Q: The target is a death domain-containing protein from Oncorhynchus: MDSSMYLYDVPPVLMEKFCKIIDSGDDSLGWRGLAARIVPSWTEVRRAERLEAIGKSPTRELIWSWAQQNKTVGDLVKVLEDMAHGRLLVMS

The starting nanobody, numbered sequentially, is: DVQLQESGGGLVQAGGSLRLSCAASGSSVEYILVGWWRQAPGKEREFVARILIDDFTSLADSVKGRFTISIDSAENTLALQMNRLKPEDTAVYYCFALGGGAYWGQGTQVTVSS

A model of the two together, with the target as the first chain:
Amino acid sequence: MDSSMYLYDVPPVLMEKFCKIIDSGDDSLGWRGLAARIVPSWTEVRRAERLEAIGKSPTRELIWSWAQQNKTVGDLVKVLEDMAHGRLLVMS
Amino acid sequence: DVQLQESGGGLVQAGGSLRLSCAASGSSVEYILVGWWRQAPGKEREFVARILIDDFTSLADSVKGRFTISIDSAENTLALQMNRLKPEDTAVYYCFALGGGAYWGQGTQVTVSS
């Protein structure tokens, strides 16, 4: 599989693994870090908080909404690398 | 805390091969992104290869066809097979893992002589 695959085409078992890891991650490396980069408004952050409170995956909701904009695996990798920005970049 | 440890670096003549390995200690956390970055003297750290969610493999254009990234499930290690090495591949190679947190290894020196 390659980075040009649309997110809505990613096999469900892989997407579930991704969501589980991000849902349990640290604030900046978890679903809130993801939301800060892929959703435009605080209203969507509050919606994700409600889902979490009732036992549902905030990451699944965020990714589903973002995938409707024809986003790809490559787009997701760029977001993940940006979330880890200070830990990926070592300035000489 | 998770620690990543690289091994397999060294000195090799151009055209040669090396295999790097990266092992994690103290972690039961699944990773979403694992990979290799490298840094040559006086240059910025650059991407070499990564695996996303154990399936989506990417390599930098400069190493495609020469390097292979894989997960060794028996050893539970990330590997980088480097073939047809060139002097321009000379760098410190760093292992990186993202999942629950973000972790770098200490680096392993690869030196390719002409």

A: Every structure and effect on binding here is a computed prediction, presumably a reasonable guess, but not a measurement.

Q: What happens with isoleucine in place of the nanobody's Tyr31, in CDR1, and glutamate in place of Asp54, in CDR2?

A: This mutant scores below the starting design, which remains the template. Tyr31 only grazes the target's Lys17 and Ile21, and isoleucine grazes just Ile21. Glutamate keeps the salt bridge that Asp54 makes with Lys17. The contacts change too little to show which swap is costly.

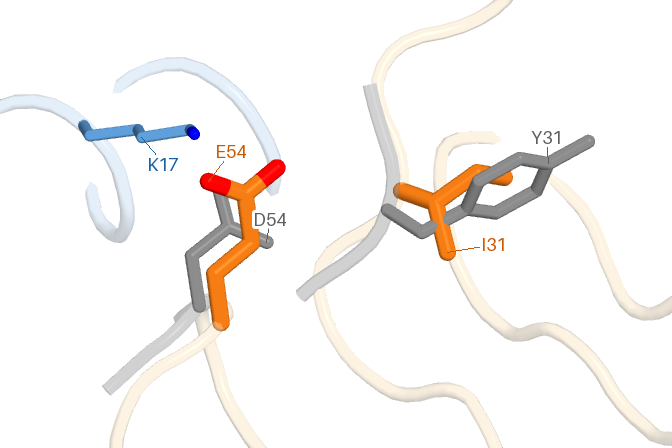
Isoleucine at 31 and glutamate at 54 with the target's Lys17; old side chains are gray, new ones orange and target residues blue. In every panel, a dashed line is a polar contact in that particular model; the text follows the consensus of the predictions, so the two can differ.

Q: And serine in place of Glu30 with glutamate in place of Tyr31, both in CDR1?

A: The calculation disfavors the pair. Residue 30 rests against the target's Ile21 either way, and residue 31 still brushes Lys17 and Ile21, so the contacts offer no explanation. Both mutants so far remove the aromatic ring at 31, but neither does so alone.

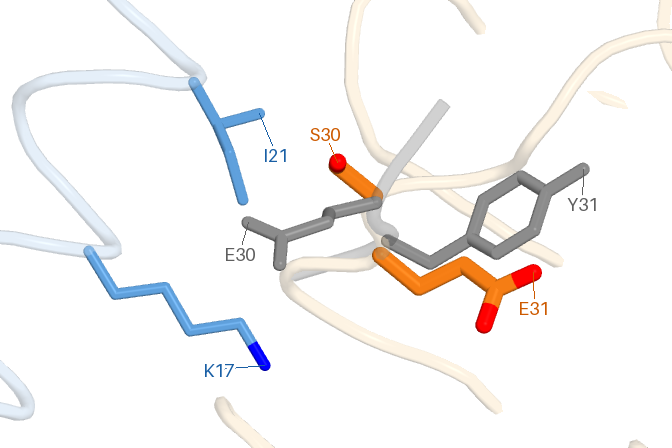
Serine at 30 and glutamate at 31 with the target's Lys17 and Ile21.

Q: What about alanine in place of Asp55, in CDR2?

A: It is predicted to be beneficial, and this mutant becomes the template. Aspartate lies against the target's Met1 and Leu14, while alanine touches only Met1. Removing a charge from beside hydrophobic side chains plausibly outweighs the lost contact. Elsewhere, the nanobody's Arg45 picks up the target's Met91.

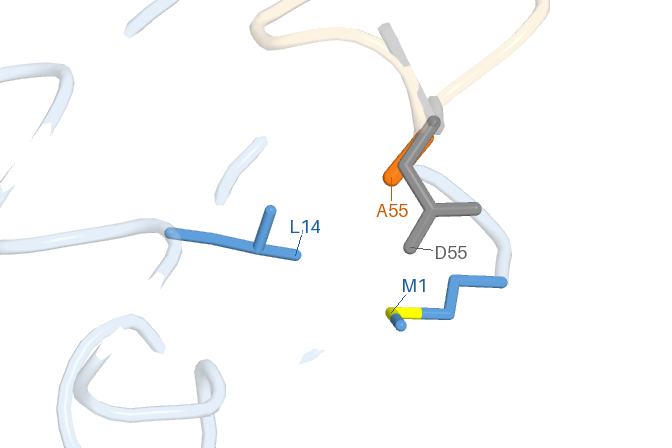
Alanine at 55 with the target's Met1 and Leu14.

Q: How does glutamine in place of Ala55 fare?

A: It scores below the template, so alanine stays. Glutamine trades the target's Met1 for Leu14. Although uncharged, it is longer and polar, which may suit this hydrophobic spot poorly.

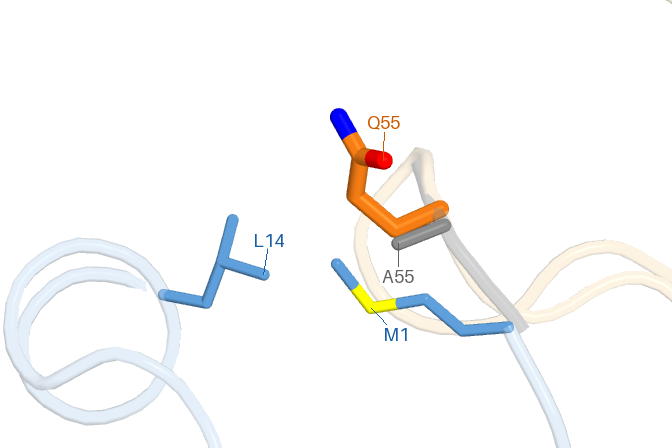
Glutamine at 55 with the target's Met1 and Leu14.

Q: And phenylalanine in place of Leu33, in CDR1?

A: That swap is predicted to be deleterious. Leucine skims the target's Glu81, and phenylalanine merely skims Leu80. Meanwhile the nanobody's Leu52 loses the target's Val77, and its Ala55 loses Met1. The ring may disturb CDR2 while contributing little itself.

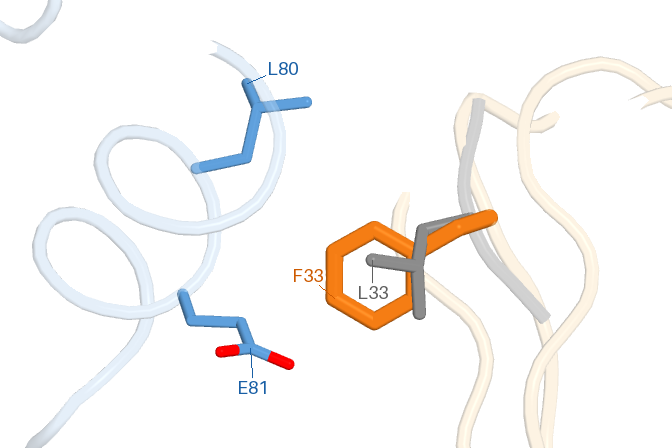
Phenylalanine at 33 with the target's Leu80 and Glu81.

Q: What does leucine in place of Ile53 do in CDR2?

A: The calculation favors it, making this the new template. Isoleucine sits against Leu14 and Phe18 on a target helix. Leucine keeps only Phe18 in this model, and the nanobody's Ile32 loses the target's Leu80. Those losses don't explain a gain, though leucine, branching farther from the backbone, may fit more comfortably.

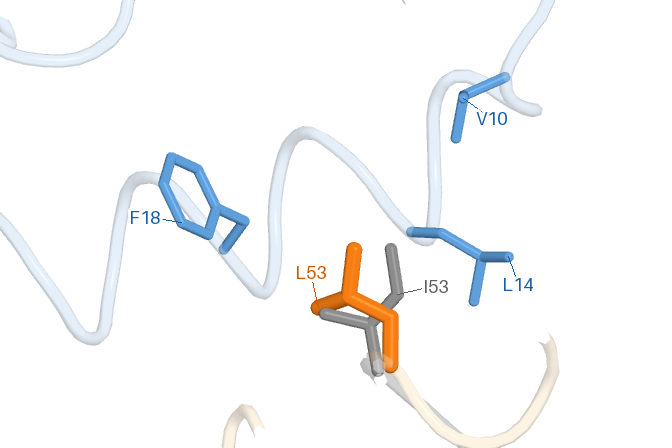
Leucine at 53 with the target's Val10, Leu14 and Phe18.

Q: And tryptophan in place of Leu53?

A: This mutant scores below the template, and leucine is kept. Tryptophan reaches beyond the target's Phe18 to Val10, Leu14, Met15 and Leu76, and hydrogen-bonds to the backbone of Leu14. However, the nanobody's Phe56 loses Val10. The bulky ring may crowd its neighbor, so added contacts need not mean a better fit.

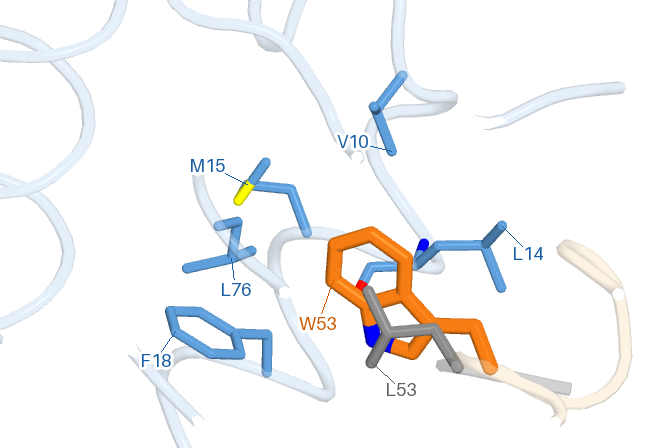
Tryptophan at 53 with the target's Val10, Leu14, Met15, Phe18 and Leu76.

Q: What about aspartate in place of Ser28 and phenylalanine in place of Tyr31, in CDR1?

A: Together they are predicted to be neutral, and the template stands. Neither residue at 28 makes lasting contact with the target. Phenylalanine brushes the target's Lys17 and Ile21 just as tyrosine does, suggesting that the hydroxyl matters little. The nanobody's Ile32 regains the target's Leu80, without evident benefit.

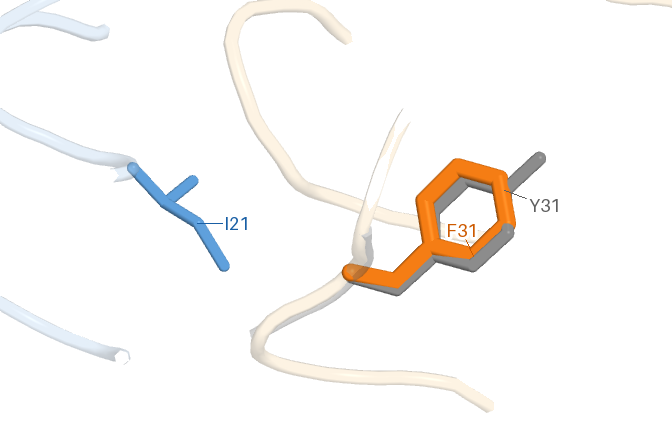
Phenylalanine at 31 with the target's Ile21.

Q: How does tryptophan in place of Ala55 do?

A: It is disfavored by the calculation. Where alanine meets only the target's Met1, tryptophan also covers Met5, Pro11 and Leu14. Since aspartate, glutamine and tryptophan all trail alanine, small size may matter more here than hydrophobicity alone.

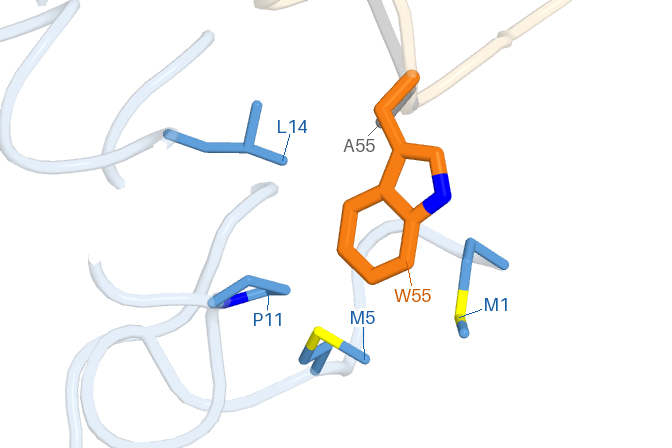
Tryptophan at 55 with the target's Met1, Met5, Pro11 and Leu14.

Q: What if phenylalanine in place of Tyr31 comes with arginine in place of Gly100, in CDR3?

A: The mutant scores above the template, and both swaps are carried forward. Phe31 keeps tyrosine's glancing contacts. Gly100 hovers near the target's Ile21, Gly25, Asp26 and Leu29, whereas arginine lies against Ser24, hydrogen-bonds to its backbone and forms a backbone-to-backbone hydrogen bond with Asp26. A firmer hold on this helix end and loop is the likelier source of the gain, although arginine is not tested alone.

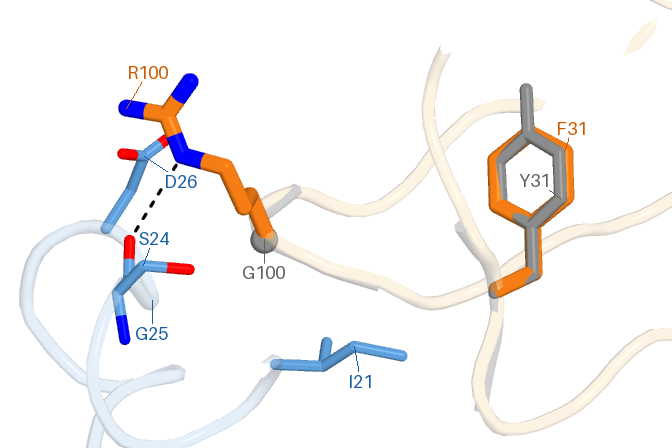
Arginine at 100 and phenylalanine at 31 with the target's Ile21, Ser24, Gly25 and Asp26.

Q: And asparagine in place of Leu98, also in CDR3?

A: It scores far below the template. Leucine nestles against the target's Leu29, a contact asparagine gives up for a hydrogen bond to the backbone of Leu80. The nanobody's Phe96 shifts from the target's Leu88 to Ala84, and its Glu30 loses Lys17. Apparently a polar amide cannot stand in for hydrophobic packing here, and the disturbance spreads.

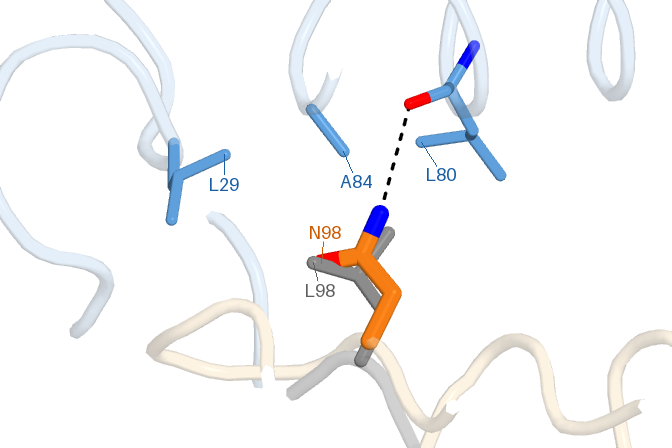
Asparagine at 98 with the target's Leu29, Leu80 and Ala84.

Q: What about aspartate in place of Glu30, in CDR1?

A: The two score about level, so glutamate stays. In the template, Glu30 touches the target's Lys17 and Ile21 and forms a salt bridge with Lys20. The shorter aspartate retains only Ile21, which suggests that this salt bridge is worth little.

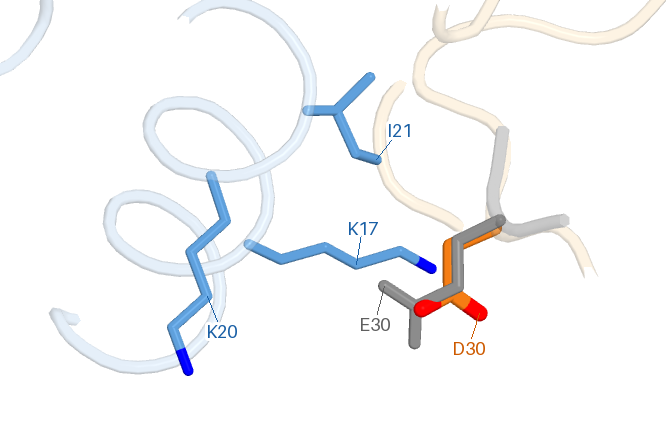
Aspartate at 30 with the target's Lys17, Lys20 and Ile21.

Q: And lysine in place of Arg100 with asparagine in place of Gly101, in CDR3?

A: The predicted effect is neutral, leaving the template unchanged. Lysine still leans on the target's Ser24 but lacks the hydrogen bonds to Ser24 and Asp26. Gly101 grazes the target's Asp26 and Leu29, and asparagine only Leu29. Unless the swaps offset each other, a long, positive side chain against Ser24 may matter more than those bonds.

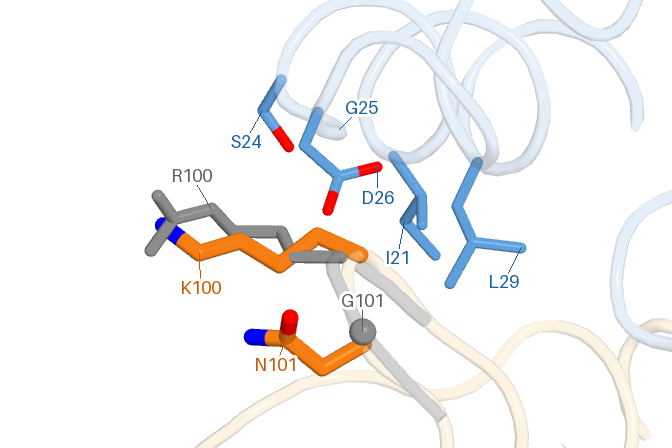
Lysine at 100 and asparagine at 101 with the target's Ile21, Ser24, Gly25, Asp26 and Leu29.

Q: How does leucine in place of Phe56 fare in CDR2?

A: The calculation disfavors it. Phenylalanine touches Met1, Asp2, Met5 and Val10 in the target's N-terminal stretch, plus Val73 on a helix. Leucine holds only Met1 and Val73, and is probably too small to fill this mostly hydrophobic space.

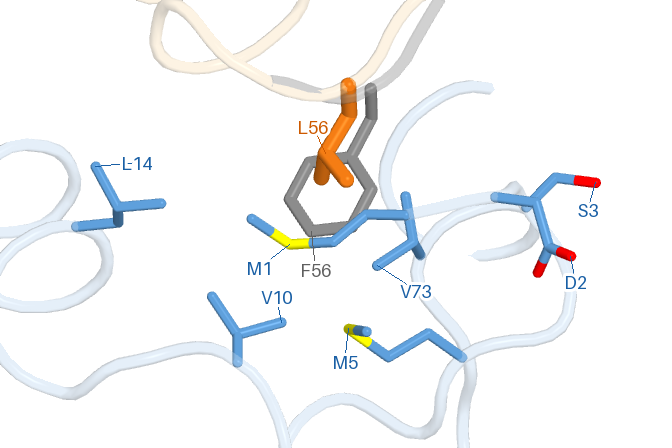
Leucine at 56 with the target's Met1, Asp2, Ser3, Met5, Val10, Leu14 and Val73.

Q: What about phenylalanine in place of Leu53 together with tryptophan in place of Phe56?

A: The pair is predicted to be strongly deleterious. Leu53 touches the target's Leu14 and Phe18 in the current template, while phenylalanine touches Phe18 and Leu76. Trp56 keeps the partners of Phe56, adds Ser3 and Leu14, and hydrogen-bonds to the backbone of Asp2. The nanobody's Arg50 also settles against the target's Glu81. These contacts don't account for the drop; enlarging both neighbors may overfill the space, but neither can be blamed alone.

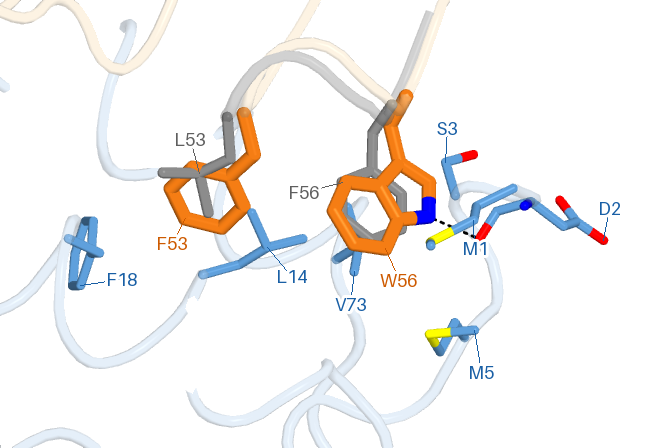
Phenylalanine at 53 and tryptophan at 56 with the target's Met1, Asp2, Ser3, Met5, Leu14, Phe18 and Val73.

Q: And glutamate in place of Ala102, in CDR3?

A: It scores below the template. Alanine tucks against Arg87 in a target loop. Glutamate makes no salt bridge with that arginine and meets Ala84 instead, while the nanobody's framework residues Arg45 and Tyr94 lose the target's Met91. The longer side chain may push the target's tail aside.

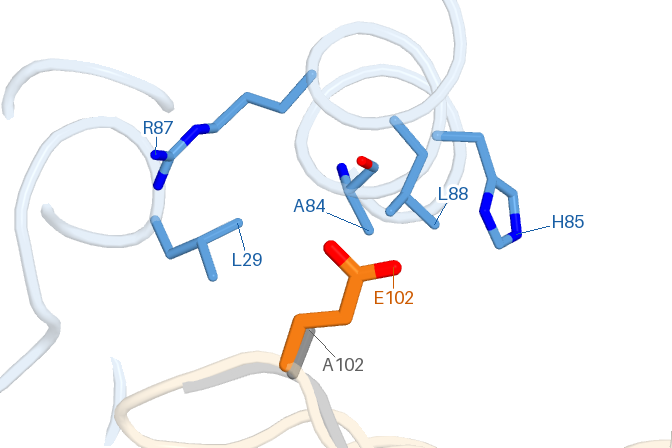
Glutamate at 102 with the target's Leu29, Ala84, His85, Arg87 and Leu88.

Q: What does tryptophan in place of Ala102 do?

A: This too is disfavored, so alanine remains. Tryptophan likewise exchanges the target's Arg87 for Ala84. The nanobody's Tyr94 loses Met91, and its Leu98 moves from the target's Leu29 to Leu80. With charged and aromatic replacements behaving similarly, limited room is the simplest inference.

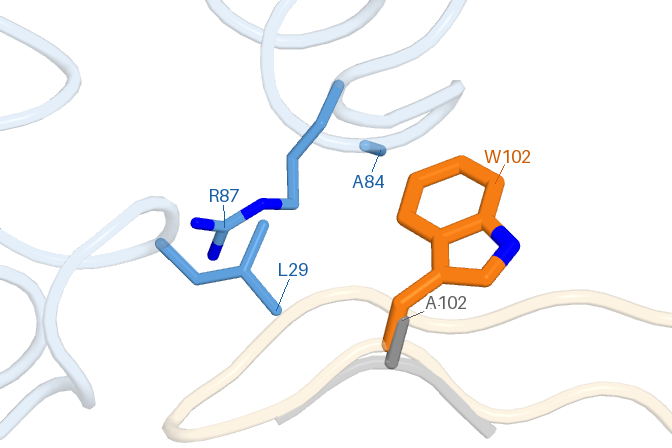
Tryptophan at 102 with the target's Leu29, Ala84 and Arg87.

Q: What about phenylalanine in place of Leu52 and valine in place of Thr57, in CDR2?

A: The calculation favors this mutant, and it becomes the template. Leu52 reaches only the target's Val77, whereas phenylalanine also meets Phe18, Val73, Leu76 and Leu80, apparently filling a hydrophobic hollow between helices. Thr57 skims the target's Met1, valine skims Met1 and Ser3, and the nanobody's Ser58 gains a hydrogen bond to Ser3. The ring looks like the main contributor, but the swaps are not tested separately.

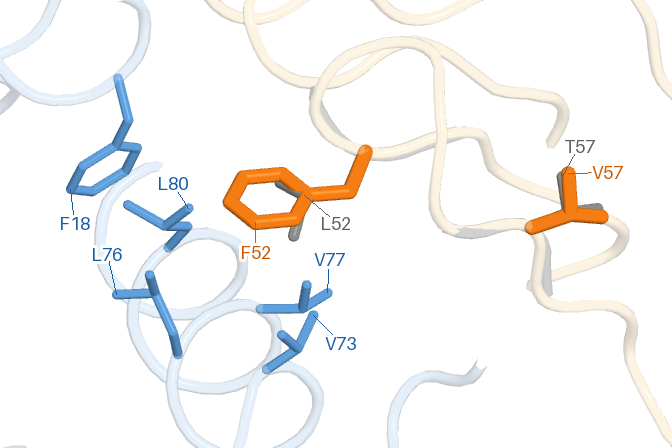
Phenylalanine at 52 and valine at 57 with the target's Phe18, Val73, Leu76, Val77 and Leu80.

Q: Which design is best overall?

A: That last mutant, which carries Phe31, Phe52, Leu53, Ala55, Val57 and Arg100. It scores far above the start, and its interface is predicted with confidence. Its sequence is: DVQLQESGGGLVQAGGSLRLSCAASGSSVEFILVGWWRQAPGKEREFVARIFLDAFVSLADSVKGRFTISIDSAENTLALQMNRLKPEDTAVYYCFALGRGAYWGQGTQVTVSS

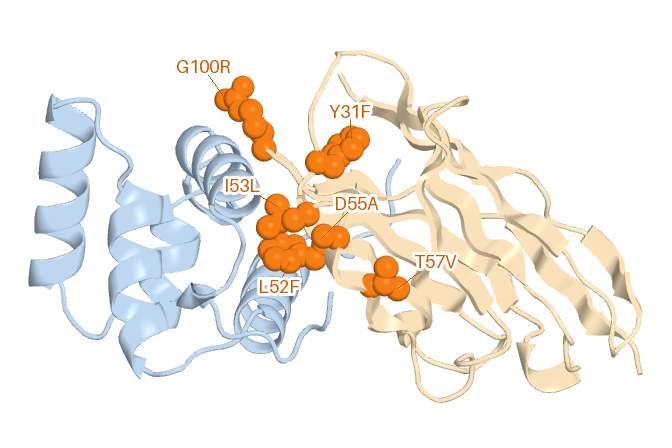
The whole final complex, with the target pale blue, the nanobody pale orange and side chains that differ from the start as orange spheres.

Q: What does this target want from a binder?

A: The predictions favor well-fitted hydrophobic side chains against its helices and N-terminal stretch. On the nanobody, that means phenylalanine at 52 between the target's Phe18 and the Val73 to Leu80 helix, leucine at 53 against Leu14 and Phe18, phenylalanine at 56 against Met1, Met5, Val10 and Val73, and leucine at 98 against Leu29.

Around these, the favored design has a long, positive side chain at 100 beside the target's Ser24, and an acid at 54 paired with Lys17. Other contacts persist without being tested by swaps: the nanobody's Ile32 with the target's Phe18, Ile21 and Ile22, its Arg50 with Val77 and Glu81, and its Trp104 with Arg87 and Leu88.

The calculation prefers alanine at 55 and 102, where every larger residue tried scores lower. It disfavors a polar amide at 98, shrinking 56 to leucine, phenylalanine at 33, tryptophan at 53, and enlarging 53 and 56 together. Extra bulk appears to help only where the target has room for it.